The starting design was an antibody Fv modelled against a glutaredoxin from Gammaproteobacteria, with loops from both chains gathered around one loop of the target.

Target sequence: MKNIKVLGSGCANCRKTCQVIEEVAFDAGETIQLEKVDAIEEIARYGILRTPGVVMDGKVVHSGGVPEREKVAQWFAHH

Starting design: VH: EVQLVQSGAEVKKPGSSVKVSCKASGYTSTKFAASWVRQAPGQGLEWMGVIDTRFDEINYAQKFQGRVTITADESTSTAYMELSSLRSEDTAVYYCARIVVRGGHWSTYWGQGTLVTVSS VL: NFMLTQPHSVSESPGKTVTISCTRSSGSIGSDLLQWYQQRPGSAPTTVIYEFKRRMSGVPDRFSGSIDSSSNSASLTISGLKTEDEADYYCQSYTFEDFRFVFGGGTKLTVL

A model of the two together, with the target as the first chain:
Amino acid sequence: MKNIKVLGSGCANCRKTCQVIEEVAFDAGETIQLEKVDAIEEIARYGILRTPGVVMDGKVVHSGGVPEREKVAQWFAHH
Amino acid sequence: EVQLVQSGAEVKKPGSSVKVSCKASGYTSTKFAASWVRQAPGQGLEWMGVIDTRFDEINYAQKFQGRVTITADESTSTAYMELSSLRSEDTAVYYCARIVVRGGHWSTYWGQGTLVTVSS
Amino acid sequence: NFMLTQPHSVSESPGKTVTISCTRSSGSIGSDLLQWYQQRPGSAPTTVIYEFKRRMSGVPDRFSGSIDSSSNSASLTISGLKTEDEADYYCQSYTFEDFRFVFGGGTKLTVL
């Protein structure tokens, strides 16, 4: 099971990011726990400069814009 | 303690370009984020753009889109800002500002500034 | 897209308290991280306050930051005012969503 945090203020891109991650995980047969993080000071603690950000198992894997489905698939392919 | 050192003052003719450098020392990470800000004589701070080498992200202020190019050399921890098609109104002190995240908090450290004078 | 508005100047006597305001034109003041910079004449800016109210290392505790949602503004408060506090002060918001900086117009503090 992979623990995924989506960092953002609840905007449309943040919701889209959650959706893309859930869809790709389902297609890959991966079990995930997805958490939305919208507290601005908590987002800052991860050191990203642009939302949406994505943290997978404690590591920042994405910053800025909705990630492409191919990029998200790569997160699951190597685990 | 991050220390930022910028390249020296420059005098340029209208229509030319200038490239200002900003080198950081006193840290171990090759990935960094840096912002460029200018200040015309007697004026306030004006944001020009930002680069984040961690995720290859760059954004420019709309006023400078098309004239400004921000780049970085991670191996030397140096950020660059190039401004083209210079005009007398571009006479300003140009600052780099490094975005630093420490202890779960981020803040900004500033270079000493680089005076660029545009005159004919 | 928003602006940050500061008074052009403020003045106060040594030992007194001054407050410099920074008002956001649209969206919530608390939605984006906000910093305060000090710039003495002829010098580069230095960070005084980051993340709304956190003091940068080495900044005296007589400097404080706050926000007020009802007026949609941030404030820099300097108590026990000293002559070396005479400088220009800038607020700045950093927007994670738009990946950009927004600066206030700056406030000249005079210590009489």

All structures and binding changes here came from computation, with nothing measured at the bench. Numbering is sequential along each chain. Binder residues are marked heavy or light, and unmarked residues are the target's.

Target L49 sat at the center, surrounded by heavy A33, D52 and I99 and light Y94, F96 and F99. Heavy E57 formed a salt bridge with R50, and light F96 made a backbone-to-backbone hydrogen bond with T51. Further out, heavy F55 lay against target V60, H62 and S63, while light L33 and F52 met the target helix at I40.

The first mutant, heavy E57N, was predicted to stabilize the complex. Asparagine gave up the salt bridge but still lay against R50 and hydrogen-bonded to it, adding a bond to the S63 backbone. An amide can both donate and accept hydrogen bonds, which probably suited this spot. This became the parent sequence, the base for further swaps.

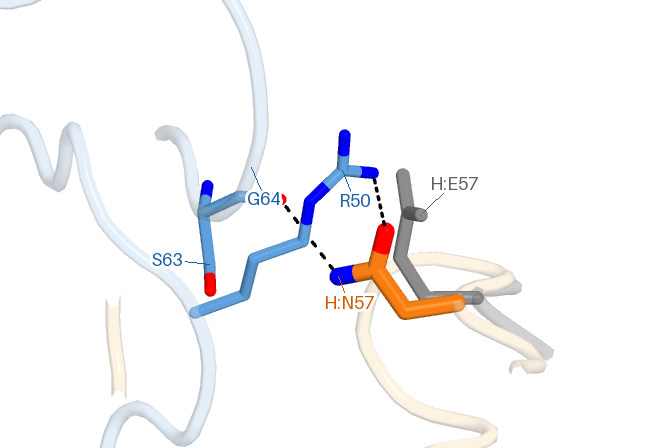
Heavy E57N near target R50 and S63, with the old side chain gray, the new one orange and target residues blue. Throughout, dashed lines are the polar contacts of just the one model drawn; the description keeps to bonds found in a majority of the models.

Heavy W106L left predicted binding about the same and was not kept. Tryptophan had touched L49, whereas leucine met A44 and G47. Heavy A33 also lost L49, and heavy N57 lost its packing against R50, so the gains and losses may have balanced.

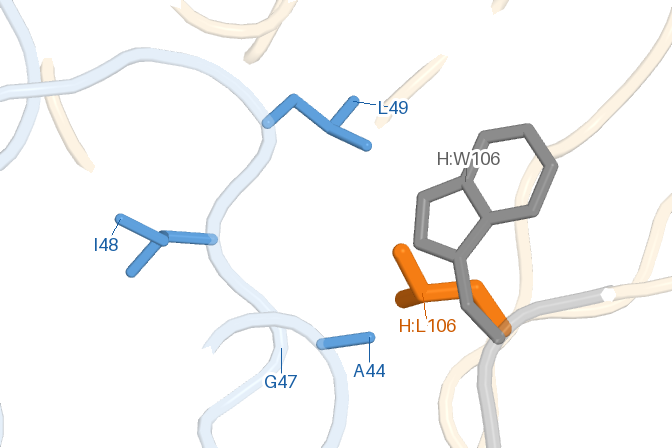
Heavy W106L with target A44, G47, I48 and L49.

Heavy W106K with light F96M was expected to bind much like the parent sequence, which stayed. Lysine reached A44, G47 and L49 and hydrogen-bonded to the I48 backbone. Methionine kept L49 and the T51 backbone bond, apparently a fair hydrophobic substitute for the ring.

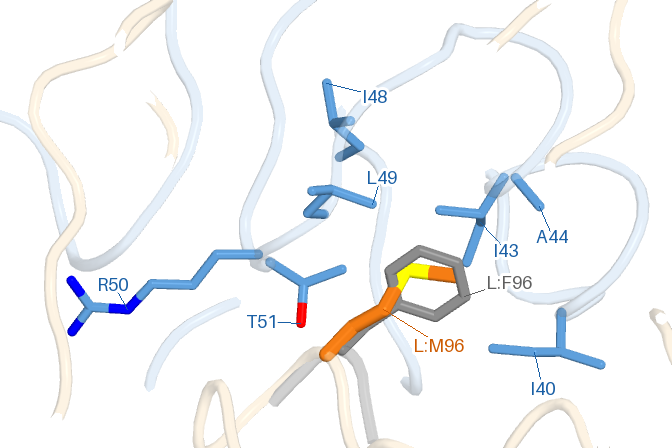
Light F96M among target I40, I43, L49, R50 and T51.

Combining heavy G104D with light E51K and F96W made no appreciable difference to predicted stability. Light K51 turned a marginal contact with E41 into a salt bridge, light R54 gained one too, and light W96 added a bond to the I48 backbone. Heavy 104 still only grazed R45. The contacts do not explain the lack of benefit, and the swaps were dropped.

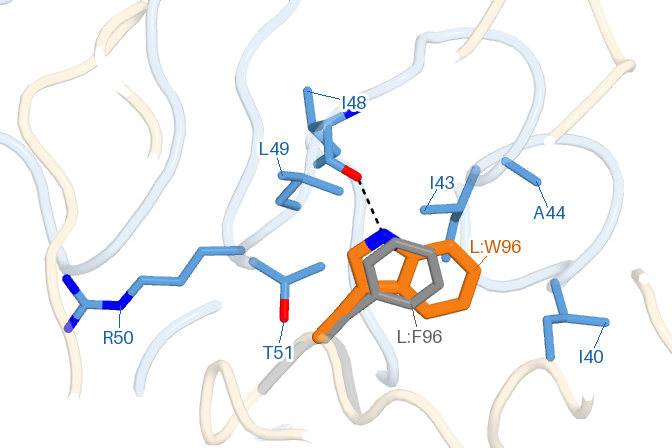
Light F96W beside target I40, I43, A44 and I48 through T51.

Heavy R54G plus V101I was also predicted to be neutral and was set aside. Glycine lost the arginine's hydrogen bond to the G47 backbone, while isoleucine rested on G47 as valine had. That bond seemed dispensable.

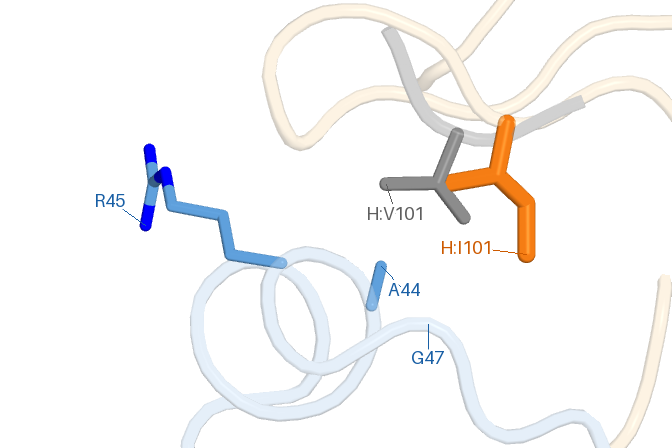
Heavy V101I near target A44, R45 and G47.

The mutant carrying heavy V101T, heavy W106S and light L33I was expected to be a weaker binder and was discarded. Threonine kept G47, and isoleucine held I40 while adding A44. Serine, however, lost the tryptophan's contact with L49, and light F96 came away from A44 and I48. Thinner hydrophobic cover is a plausible cause, though no swap was isolated.

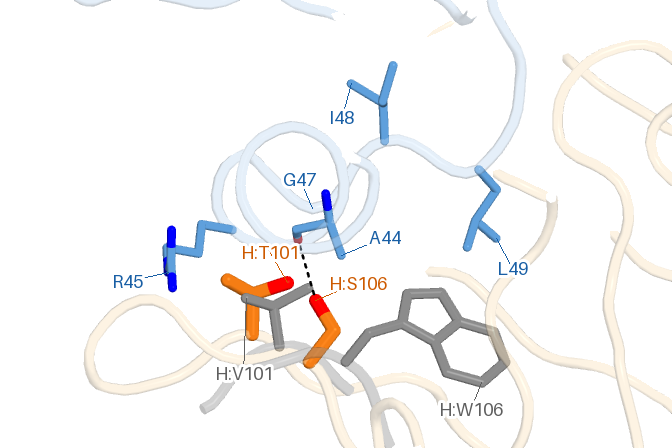
Heavy W106S and V101T with target A44, R45, G47 and L49.

Light S31Q with E51R did not shift predicted binding, so the parent sequence stood. Glutamine, like serine, only skimmed I40. Arginine gained a salt bridge to E41 but came near the positive R45, and repulsion may have cancelled the attraction.

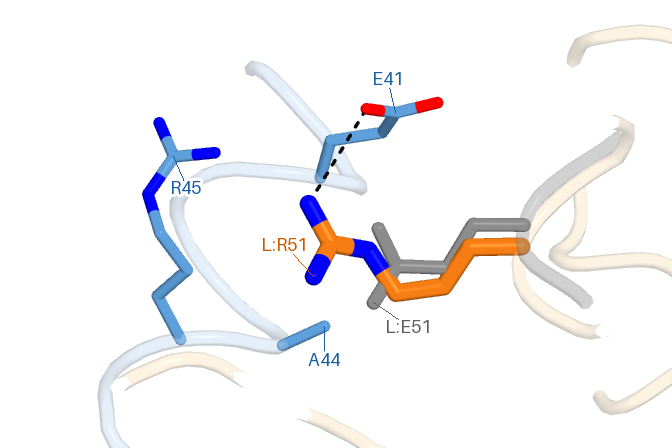
Light E51R with target E41, A44 and R45.

Heavy I99A together with light F96N was predicted to destabilize the complex. Alanine no longer reached L49. Asparagine kept T51 and bonded to the I48 and L49 backbones, but lost the ring's packing against I43, A44, I48 and L49. Polar bonds apparently could not repay the lost nonpolar contact, and neither swap was kept.

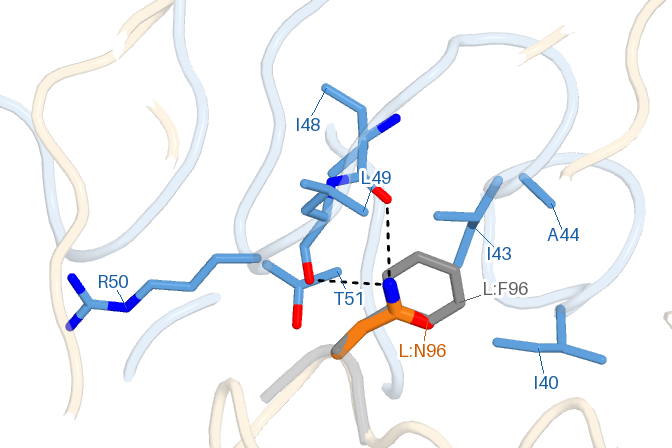
Light F96N facing target I43, A44, I48, L49 and T51.

Light S31P alone gave a weaker predicted binder and was dropped. Proline made fuller contact with I40 than serine had, so the contacts do not account for the loss. Its rigid backbone may have suited CDR-L1 poorly.

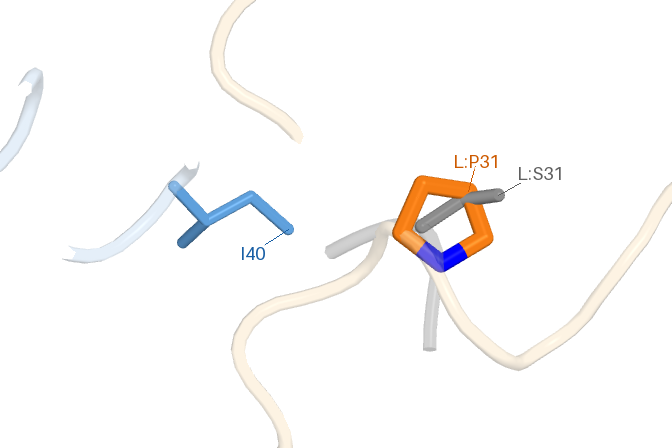
Light S31P next to target I40.

With heavy V101I and light F96I, expected binding held steady and the parent sequence was retained. Heavy I101 stayed on G47. Light I96 traded I43 and A44 for I40 and R50 while keeping I48, L49 and T51, again suggesting that a ring was optional.

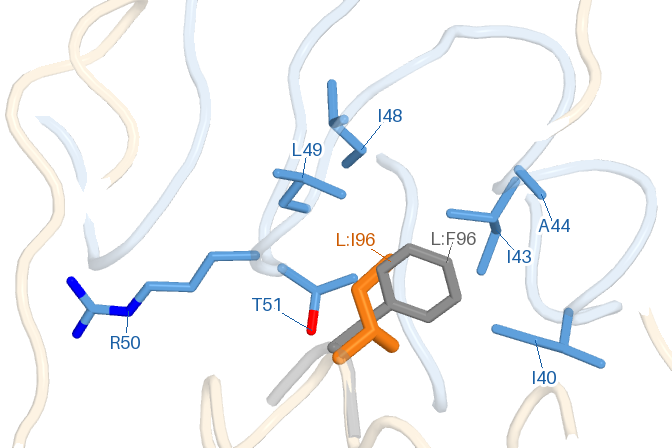
Light F96I alongside target I40 and I48 through T51.

Heavy W106V with light F96G and F99D was predicted to destabilize the complex severely and was rejected. The mutant could not be placed reliably, so its contacts are unknown. All three original aromatics had touched L49, and stripping them together probably dismantled its pocket.

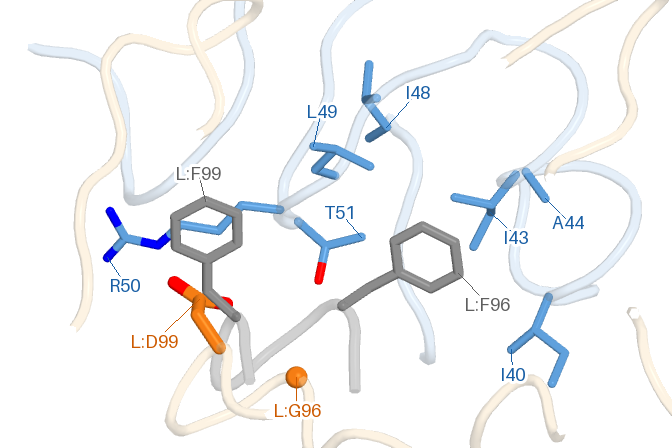
Light F96G and F99D, laid onto the parent sequence's pose, near target L49, R50 and T51.

Light F52W, Y94L and F99Q together were expected to make a far weaker binder, also discarded. Again no trustworthy binding geometry emerged. In the parent sequence, light F52 had met I40, and light Y94 and F99 had flanked L49. Both this mutant and the previous one made light 99 polar, which casts suspicion on that change without proving it responsible.

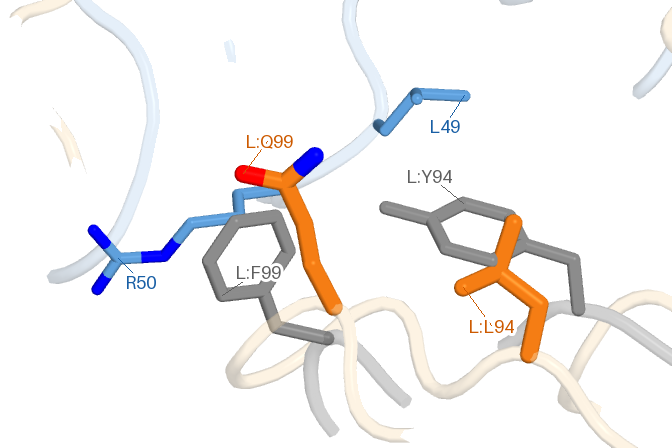
Light F99Q and Y94L with target L49 and R50.

Heavy N57Y with light E51H and F96L was predicted to destabilize the complex greatly and went no further. Tyrosine touched R50 but lost the hydrogen bonds to R50 and S63. Leucine reached only I40 and T51, and histidine stayed peripheral. Heavy A33 and D52 also let go of L49, so the damage may have combined lost bonds with a more exposed L49.

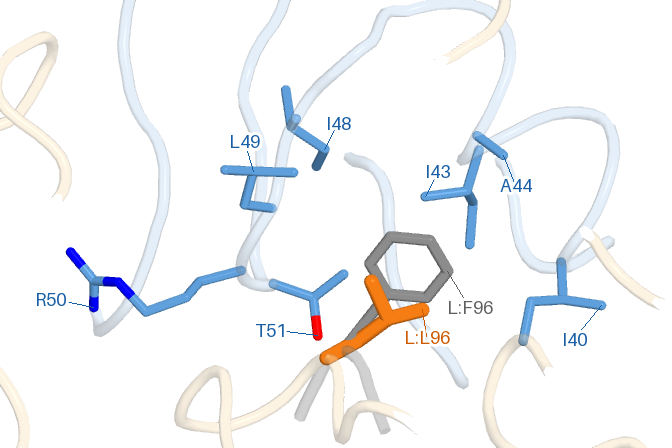
Light F96L near target I40, L49 and T51.

Heavy V101H with light Y94N and F96L was expected to be a stronger binder and became the parent sequence. Where valine had simply touched G47, histidine also lay against R45 and hydrogen-bonded to the backbones of A44, R45 and G47. Helix ends often expose backbone groups, so this may have outweighed light N94 losing the tyrosine's bond and most of its contact with L49. Light L96 held both L49 and T51 this time. The credit belongs to the three swaps jointly.

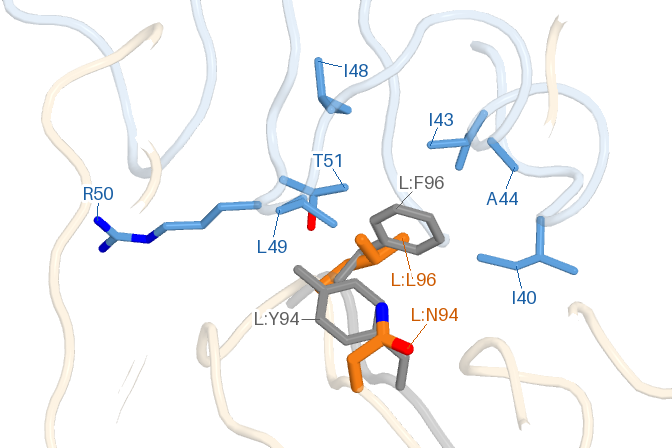
Light F96L and Y94N around target I40, L49 and T51.

Adding heavy W106L and light T95D was predicted to stabilize the complex further, and both were carried forward. The tryptophan had by now spanned A44, G47, I48 and L49, whereas leucine touched only G47. Light 95 barely reached L49 before or after. Heavy I99 regained L49, heavy H101 gained Y46 and light L33 gained A44, though other contacts went, including the histidine's bond to A44. Since heavy W106L had been neutral earlier, either its new surroundings or the aspartate may have mattered.

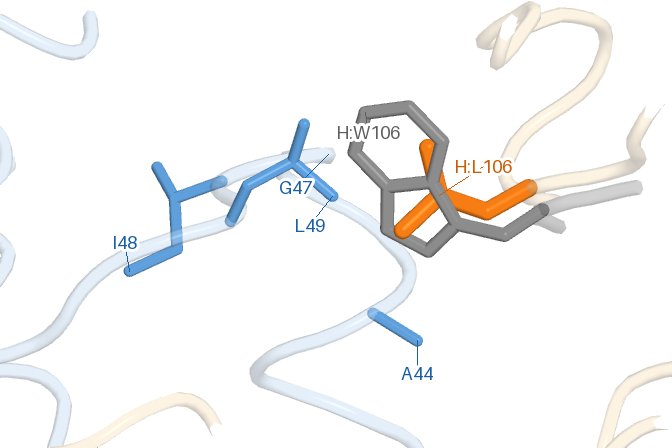
Heavy W106L beside target A44, G47, I48 and L49.

Heavy H101W with light E97M came out level with the new parent sequence in predicted stability and was not adopted. Tryptophan preserved the R45 backbone bond and the contacts with Y46 and G47, plausibly because it too has a ring NH. Light 97 remained at the fringe, near C11 and T51.

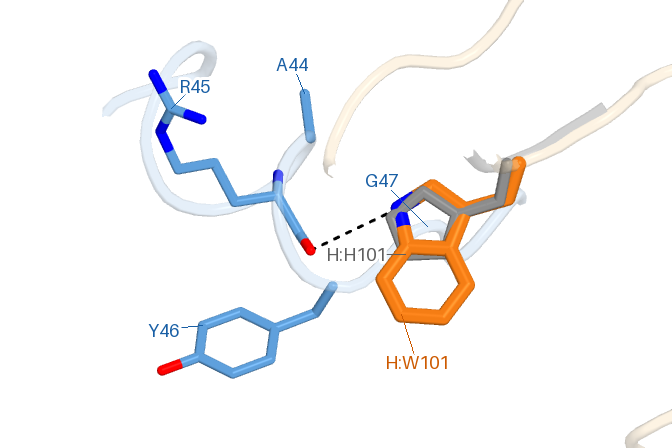
Heavy H101W against target A44, R45, Y46 and G47.

For heavy G103D with light E97D, expected binding was essentially unchanged, and neither was kept. Heavy 103 had no lasting target contact in either form. Light D97 turned a glancing contact with T51 into a hydrogen bond, perhaps too exposed to water to help.

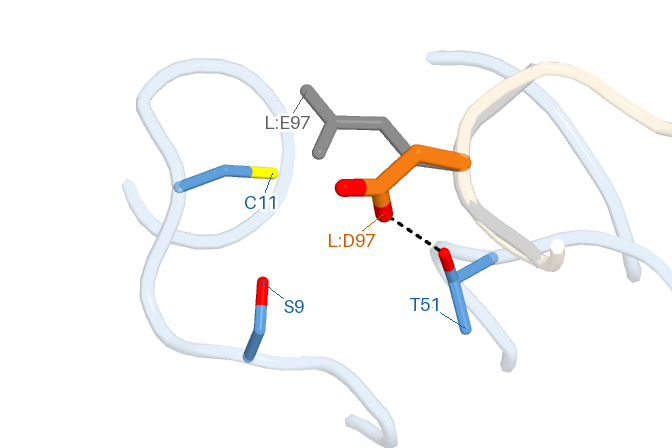
Light E97D near target S9, C11 and T51.

Heavy R54L was predicted neither to stabilize nor to destabilize the complex, leaving the parent sequence in place. Leucine lost the G47 backbone bond and found no partner, while heavy F55 picked up V61. As with glycine here, the bond appeared expendable.

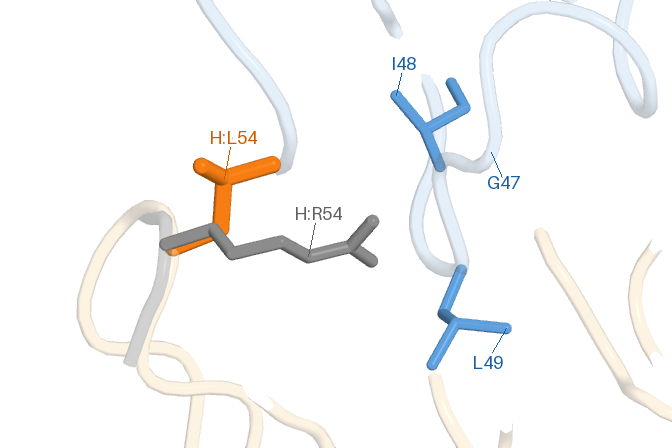
Heavy R54L with target G47, I48 and L49.

The best design overall carried heavy E57N, V101H and W106L with light Y94N, T95D and F96L. It was expected to be a far stronger binder than the start, and its interface was modelled with confidence.

Final design: VH: EVQLVQSGAEVKKPGSSVKVSCKASGYTSTKFAASWVRQAPGQGLEWMGVIDTRFDNINYAQKFQGRVTITADESTSTAYMELSSLRSEDTAVYYCARIVHRGGHLSTYWGQGTLVTVSS VL: NFMLTQPHSVSESPGKTVTISCTRSSGSIGSDLLQWYQQRPGSAPTTVIYEFKRRMSGVPDRFSGSIDSSSNSASLTISGLKTEDEADYYCQSNDLEDFRFVFGGGTKLTVL

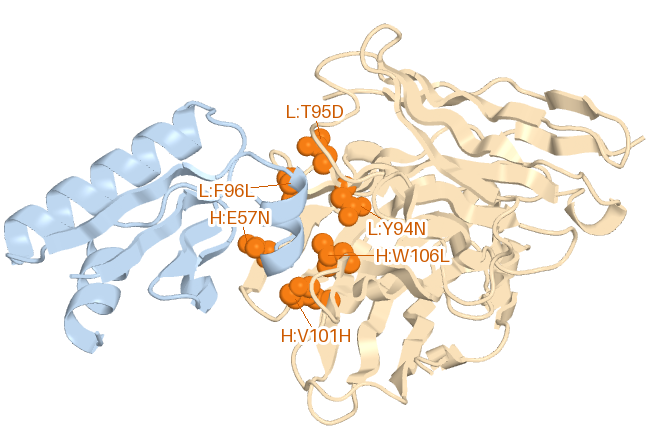
The whole final complex, with the target pale blue, the binder pale orange and side chains that differ from the start as orange spheres.

For this target, the predictions favored hydrophobic cover around L49, supplied by heavy I99, light F99 and light 96. That last position accepted several sizeable nonpolar side chains, depending on its neighbors, while its backbone paired with T51. Around this core they favored hydrogen bonds to the target backbone, from asparagine at heavy 57 to S63 and from an NH-bearing ring at heavy 101 to R45. Heavy F55 on the strand and light L33 on the helix provided nonpolar flanks. Salt bridges to E41 brought no evident gain. The changes to avoid, mostly inferred from combined swaps, were proline at light 31, tyrosine at heavy 57 and, above all, making several hydrophobic neighbors of L49 small or polar at once.